The starting design is an 86-residue minibinder that rests its first and third helices against a DinB family protein, with its tail reaching along the target's surface.

Target sequence: MDTDALRQAYEALLDAAATMAGQPTAPPPGEWDADEILAHLALVDAATLALGYAIAAGSLASYDNRVSQDCSTLRRTIDRAGGNAGLRDRIRRQGDALCTLAGHVLRPVELDTPVPTLLVSGDTVLVDQPVPMRDIVTGLATDHLPRHTAQLLALAA

Starting binder sequence: MSFDPRDEEEFEFWLRIIRLQLKYLRPMDRSLYREFARRYRDVLRRMRESSSGESSRELLAEARKILREIREEIREILRRERRSRW

The predicted pose of the binder on its target:
Amino acid sequence: MDTDALRQAYEALLDAAATMAGQPTAPPPGEWDADEILAHLALVDAATLALGYAIAAGSLASYDNRVSQDCSTLRRTIDRAGGNAGLRDRIRRQGDALCTLAGHVLRPVELDTPVPTLLVSGDTVLVDQPVPMRDIVTGLATDHLPRHTAQLLALAA
Amino acid sequence: MSFDPRDEEEFEFWLRIIRLQLKYLRPMDRSLYREFARRYRDVLRRMRESSSGESSRELLAEARKILREIREEIREILRRERRSRW
């Protein structure tokens, strides 16, 4: 599939994240700080890559966004990466891999694979239905990454 | 117009950040995008015509106000649409 929009979304996110480097933030109560947003995105990249490789291997796969919202998992991800700079490096590498996977590795029939998909926000179910792998990648490029990039930029005072 | 060099540098910084936030506001709410884009262009026009007597501090204050309001709207949209943690 065409990955230009996905590449542009990652570039924009990483530029915003670099702007936030070393700056304290004061998110509203119950909202993520900048490092937590980046850790969440790193976990989403990892889950999306695992999904794409399962499809390439002919294995069954499903997508569930709840782990990428778990506070202890986010903190471990931040600590292992070493903060903003390490998180940006991980997202860049995983984003490059995802663009290659969706753009060159997965065939059109594999991209059309329906994936059982659960997307939640807290207690609210946003999606609970099969979604083609192609639409998962497109949603990341046109919705998920842009909205979290806007969120990240809005944390700067 | 004689901008203090610090004011000019600060002004260019705020303008860059406003443009960046407007890019993301557009797909979220086109009506709010149009309103803030109009205010942004008005600040740019007034900066170019600064020989009209308007101070660089007044233009800086307006730029900062625009950015603060855009950020507040983006945070509210994300909260309302349940997209702050998803």

All structures and binding outcomes here come from computing and scoring modelled interfaces, not from measurement.

On the binder's first helix, Leu20, Gln21 and Tyr24 gather around target Leu153. On its third, Arg71 and Arg75 hydrogen-bond to the target's backbone, Ile74 and Leu78 supply nonpolar packing, and Glu81 forms a salt bridge with target Arg147. The tail runs from Arg82 to Trp86, whose ring lies among target Leu126, Asp143, His144 and His148.

What does Ile77Val do in the binder's third helix? It scores below the starting design and is dropped. Ile77 has no lasting contact with the target, yet removing a methyl group leaves the binder's placement uncertain. The contacts do not explain why.

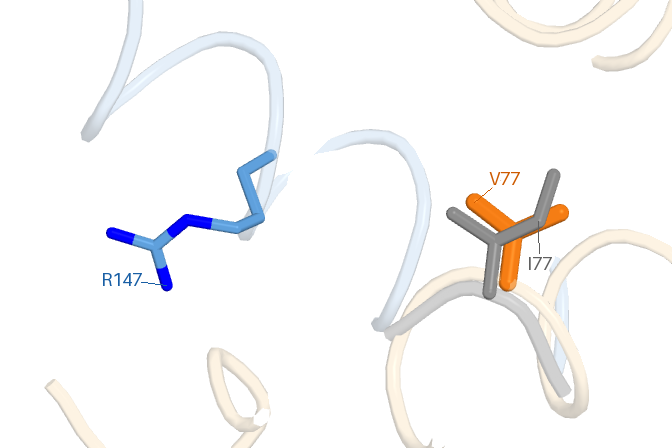
Ile77Val is shown with target Arg147, with the old side chain in gray, the new one in orange and target residues in blue. The close-ups each come from a single predicted structure, whose polar contacts are dashed; the description keeps to bonds found in a majority of the models.

How do Arg75Ile, Leu78Asp and Arg85Asn fare together? They are expected to hurt greatly, and no reliable bound arrangement emerges. Originally, Arg75 bonds to the backbone of target Ala154, Leu78 lies against target Arg147 and Gln151, and Arg85 meets target Gly30, Trp32 and Ser121. Shortening the arginines or putting a charge at a packing position could each be costly.

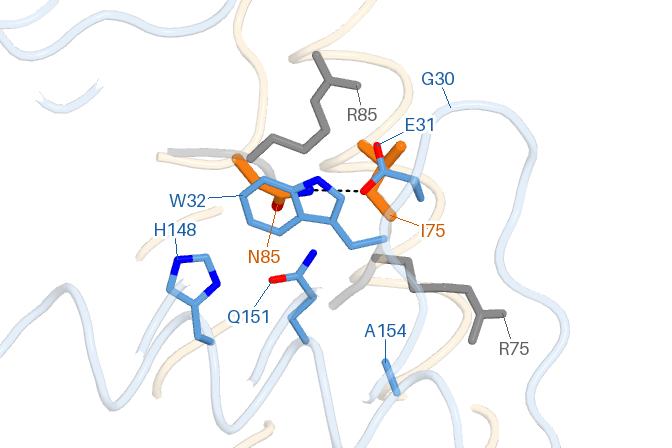
Arg85Asn and Arg75Ile appear with target Gly30, Glu31, Trp32, Gln151 and Ala154.

What if Tyr24Phe is paired with Trp86Tyr? This variant is predicted to bind much more weakly than the start and cannot be placed with confidence. Tyr24 loses only a hydroxyl, whereas Trp86 gives up the broad ring system that packs against the target beside His148, its hydrogen-bond partner. Tyrosine may fill that site poorly, though this edit is not tested alone.

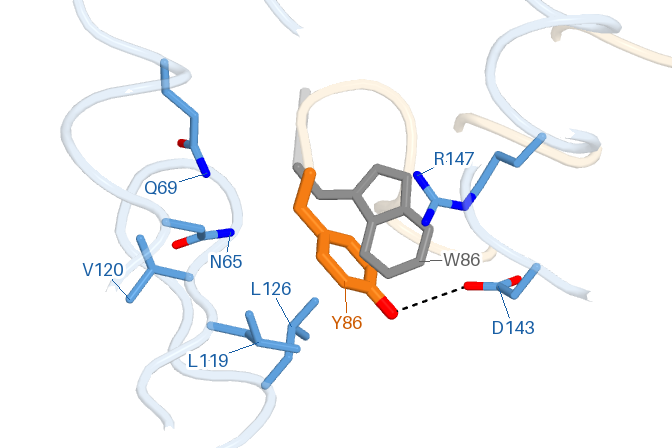
Trp86Tyr is drawn among target residues including Asn65, Leu126, Asp143 and Arg147.

What if Tyr24Phe is paired with Ile70Ala? The pair scores above the start and becomes the best design so far. Phe24 keeps tyrosine's contacts with target Pro146, Thr149, Ala150 and Leu153 and adds Ala12, while binder Gln21 gains hydrogen bonds to the target's backbone. Position 70 makes no steady contact either way. A plain ring plausibly suits this largely nonpolar patch, although the credit cannot be divided. The result also points to Trp86Tyr as the likelier problem in the previous variant.

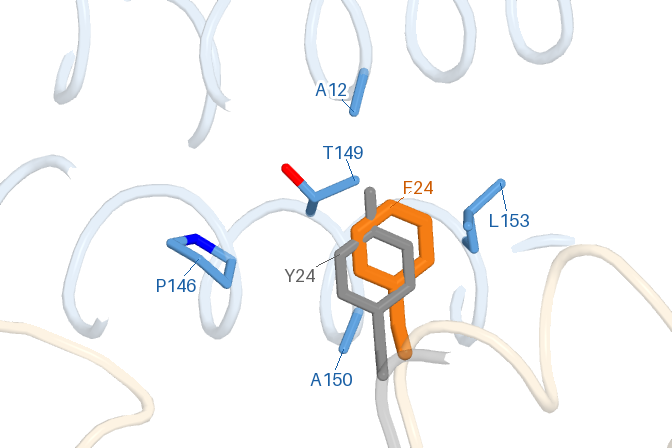
Tyr24Phe is shown with target Ala12, Pro146, Thr149, Ala150 and Leu153.

What follows from Glu81Asp with Arg82Ala? Predicted binding falls far below the best design so far, with no dependable placement. Glu81 pairs with target Arg147, and the shorter aspartate may not reach despite having the same charge. Arg82 bonds to target Ser121 through its backbone, which alanine retains, but the lost side chain could matter too.

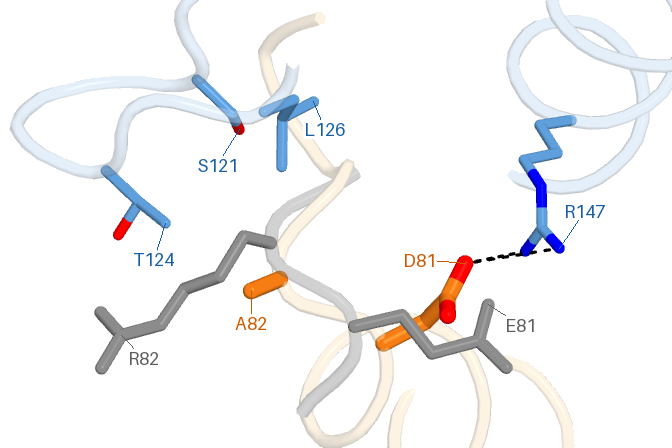
Arg82Ala and Glu81Asp appear with target Ser121, Thr124, Leu126 and Arg147.

How does Arg71Lys compare? It is expected to hurt, so arginine stays. Arg71 hydrogen-bonds to the backbone of target Leu153 and Ala156, while lysine keeps only the Ala156 bond. The binder's first helix gains some packing, but Gln21 loses its contacts. Arginine's forked tip may suit the exposed carbonyls at the end of this target helix better than a lone amino group.

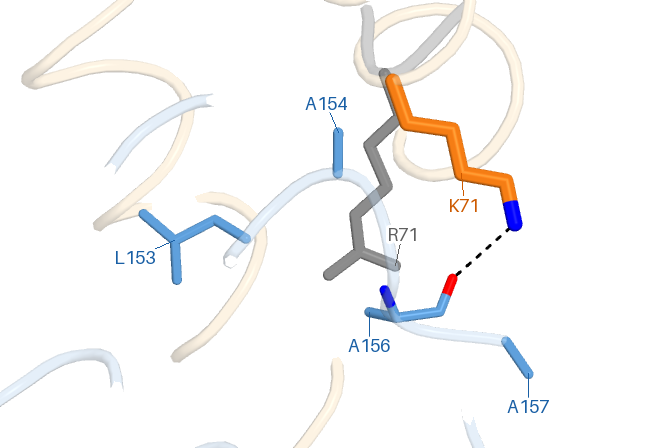
Arg71Lys is drawn beside target Leu153, Ala154, Ala156 and Ala157.

What is the effect of Leu78Ile? The variant scores far below the best design so far. Leucine touches target Arg147 and Gln151, but isoleucine reaches only Gln151. In the tail, Arg85 gains a backbone bond to target Gln69, while Trp86 loses its hydrogen bond to target His148. Since leucine and isoleucine are isomers, shape is the likely cause: branching next to the backbone may fit poorly here.

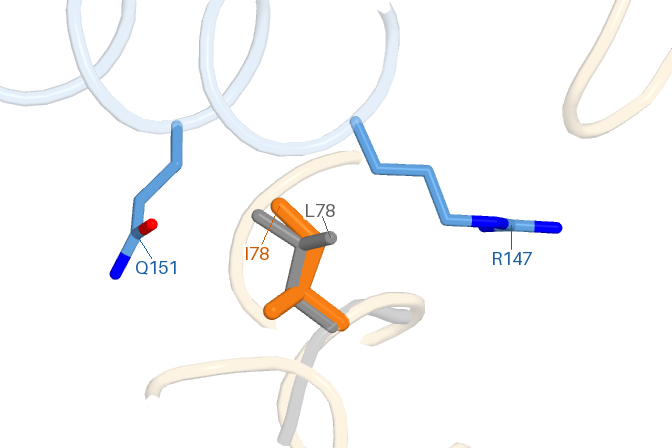
Leu78Ile is shown with target Arg147 and Gln151.

And what about Leu78Ile together with Arg83Gln? Binding is again predicted to be far weaker, now without a settled position on the target. Arg83 lies against target Arg147, so glutamine removes a close pairing of positive charges. That does not rescue Leu78Ile, and glutamine's own effect remains unclear.

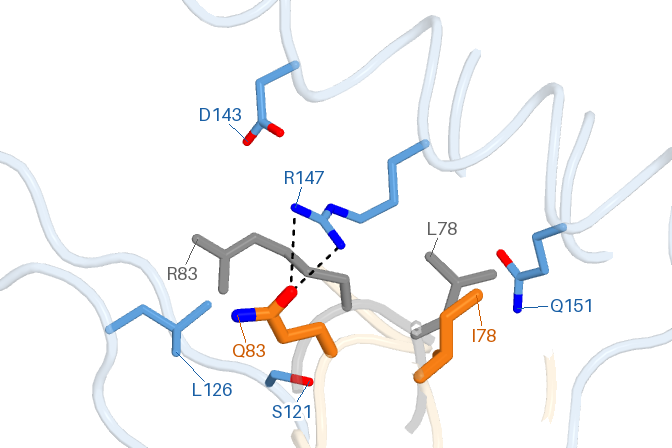
Arg83Gln and Leu78Ile appear with target Ser121, Leu126, Asp143, Arg147 and Gln151.

What does Leu20Tyr do on the first helix? It is expected to hurt badly, and the binder's placement becomes doubtful. Leu20 rests on target Leu153, where a rigid, bulky ring with a polar tip may be hard to accommodate.

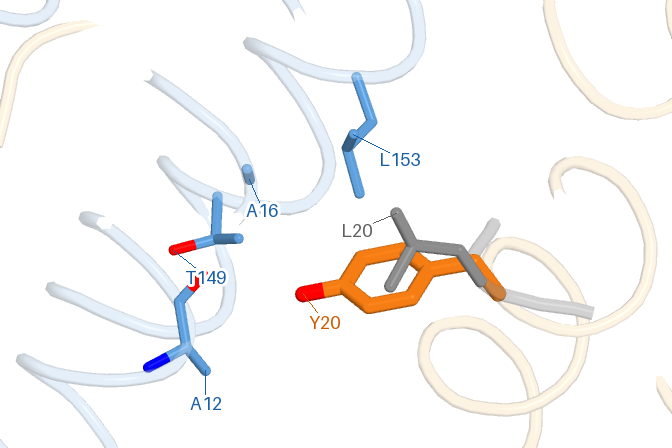
Leu20Tyr, laid onto the earlier design's pose, is shown with target Ala12, Ala16, Thr149 and Leu153.

How does the combination of Ile17His, Arg71Tyr and Ser84Gln perform? It scores far lower and yields no trustworthy complex. Before the edits, Ile17 grazes target Thr19, Arg71 bonds to target Leu153 and Ala156, and the Ser84 backbone bonds to target Gln151. Losing arginine's hydrogen bonds would fit the lysine result, but any of these edits could contribute.

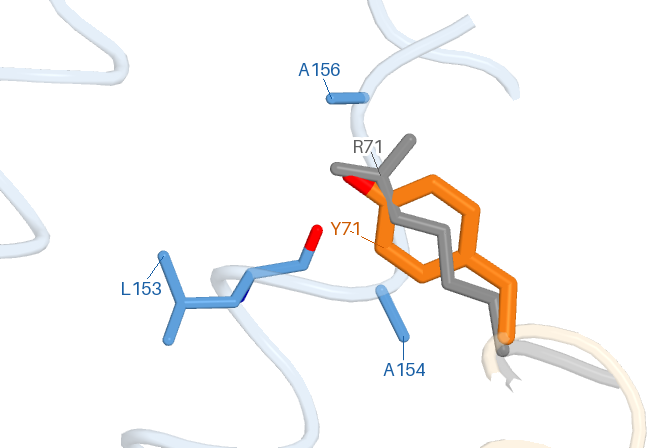
Arg71Tyr, overlaid on the earlier design's pose, appears with target Leu153, Ala154 and Ala156.

What happens with Phe24Trp? The variant is predicted to bind far more weakly, and its position is unresolved. Phenylalanine already spans the target patch from Ala12 to Pro146 and Leu153, so the larger indole probably exceeds the available room.

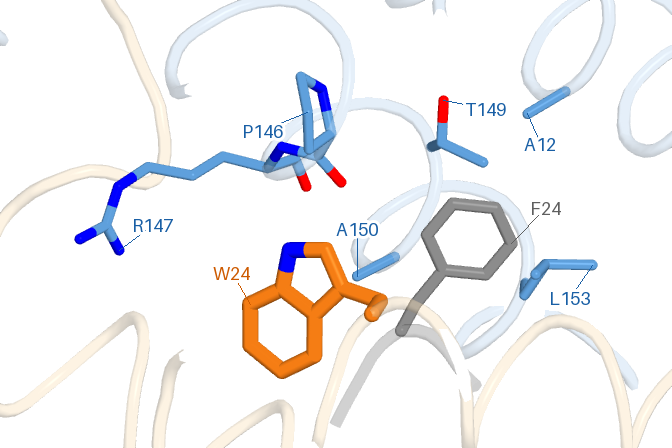
Phe24Trp is drawn with target Ala12, Pro146, Thr149, Ala150 and Leu153.

What does the charge reversal Arg83Glu bring? It scores far below the best design so far, with no convincing bound arrangement. Placing an acid near target Arg147 would ordinarily seem attractive, so charge alone does not explain this. Arg83 also packs against that residue, and its long side chain may help hold the tail in shape.

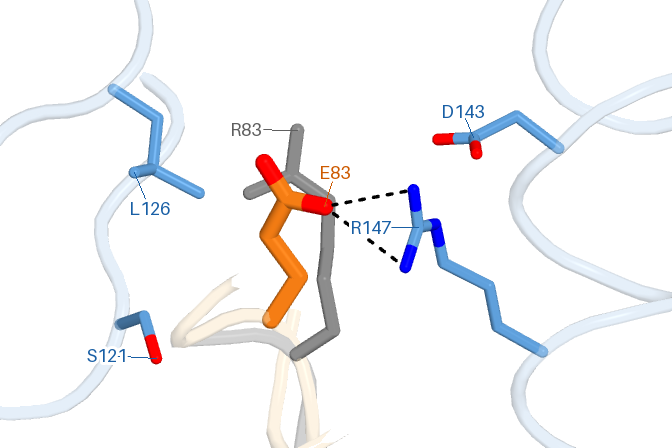
Arg83Glu is shown with target Ser121, Leu126, Asp143 and Arg147.

Where do Phe24Gln and Arg85Ser lead? Together they are expected to hurt and are not kept. Gln24 still touches target Thr149 and Ala150 but lets go of Ala12, Pro146 and Leu153. Ser85 keeps none of arginine's contacts with target Gly30, Trp32 and Ser121, and binder Trp86 loses its bond to target His148. These losses appear to outweigh new packing by binder Phe13 and Trp14.

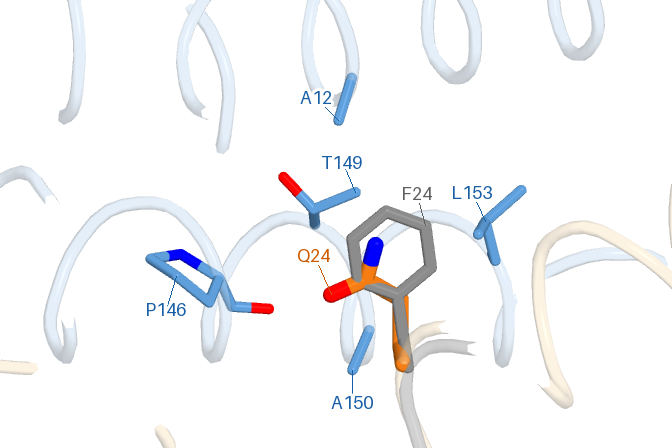
Phe24Gln appears with target Ala12, Pro146, Thr149, Ala150 and Leu153.

How do Leu20Met and Arg75Trp fare together? The variant is predicted to bind more tightly, and both edits are carried forward. Met20 keeps leucine's contact with target Leu153 and extends to Asp15, Ala16 and Thr19, perhaps because its flexible chain fits where tyrosine cannot. Trp75 preserves arginine's packing against target Pro28 and its bond to the Ala154 backbone, while also covering Glu31, Gln151, Ala154 and Leu155. An indole offers both a hydrogen-bond donor and a wide face. Binder Phe13, Trp14 and Arg16 gain contacts as Gln21 loses its hold. Either edit could drive the gain.

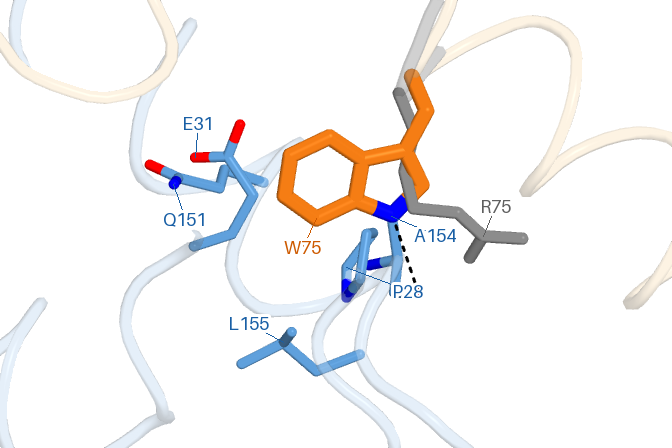
Arg75Trp is drawn with target Pro28, Glu31, Gln151, Ala154 and Leu155.

What does Gln21Leu change? It scores higher and joins the best design so far. By now Gln21 only brushes target Leu153 and Ala154, whereas leucine settles against Leu153. Although binder Arg82 loses contact with target Leu126, replacing a polar group that no longer bonds to the target with a nonpolar one likely suits this surface.

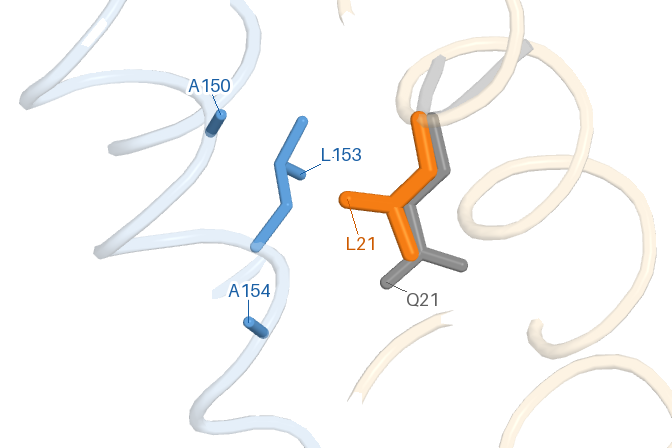
Gln21Leu is shown beside target Ala150, Leu153 and Ala154.

What comes of Met20Ser with Ser84Tyr? Predicted binding is much weaker, and neither edit is kept. Ser20 touches only target Leu153, giving up methionine's wider reach. Tyr84 retains the backbone bond to target Gln151 but trades serine's hydrogen bond with target Glu31 for packing. Binder Trp86 gains contacts, while Trp75 loses its bond to target Ala154. Both lost packing and lost hydrogen bonds may contribute.

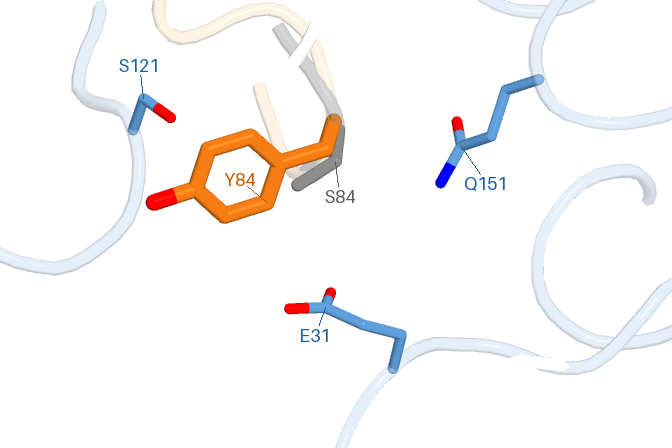
Ser84Tyr appears with target Glu31, Ser121 and Gln151.

What is the result of Lys23Pro, Ile74Val and Arg82Lys? The set is expected to help and is kept. Position 23 has no stable target contact before or after, and Val74 touches target Ala150 and Ala154 as isoleucine does. Lys82 keeps the backbone bond to target Ser121 and leans on Thr124 instead of hydrogen-bonding to it. Binder Leu21 gains target Ala150, while Leu78 loses target Arg147. These small shifts do not clearly explain the gain, particularly as proline usually strains a helix.

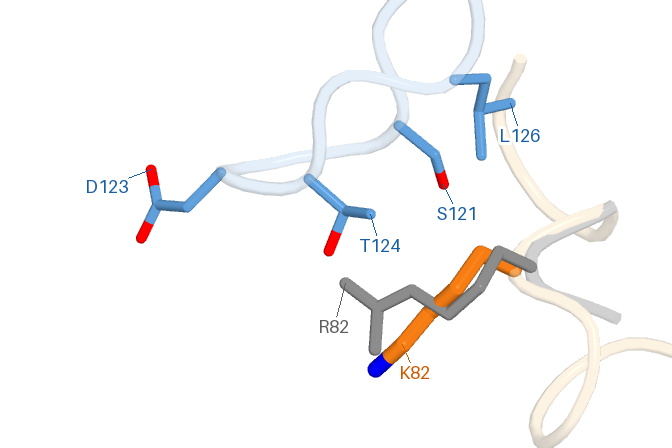
Arg82Lys is drawn with target Ser121, Asp123, Thr124 and Leu126.

This last variant is the best overall, scoring far above the start with a confidently modelled interface. It carries Leu20Met, Gln21Leu, Lys23Pro, Tyr24Phe, Ile70Ala, Ile74Val, Arg75Trp and Arg82Lys.

Final binder sequence: MSFDPRDEEEFEFWLRIIRMLLPFLRPMDRSLYREFARRYRDVLRRMRESSSGESSRELLAEARKILREAREEVWEILRREKRSRW

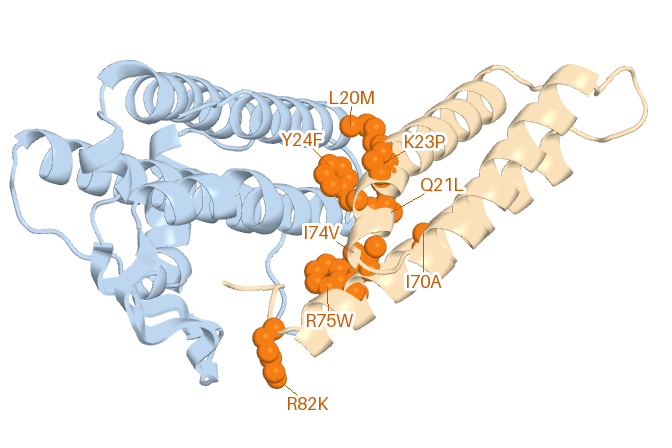
The whole final complex shows the target in pale blue and the binder in pale orange, with side chains that differ from the start as orange spheres.

Against this target, the predictions favor a nonpolar binder face over target Ala150 and Leu153, made of flexible methionine at binder position 20, leucine at 21 and phenylalanine at 24. On the third helix, they favor Arg71 and Trp75 for bonding to the target's backbone, with the tryptophan also packing broadly, alongside Leu78 against target Gln151 and Glu81 paired with target Arg147. The highest-scoring tails keep a long basic residue at 82, followed by Arg83, Ser84, Arg85 and Trp86, although the evidence for most of these, and for Met20, Trp75 and Glu81, comes from combined edits.

Single edits give the clearest predicted warnings: avoid tyrosine at binder position 20, tryptophan at 24, lysine at 71, valine at 77, isoleucine at 78 and glutamate at 83. The modelled interface favors side chains that match its shape and extend nonpolar contact while preserving the tail's hold on the target.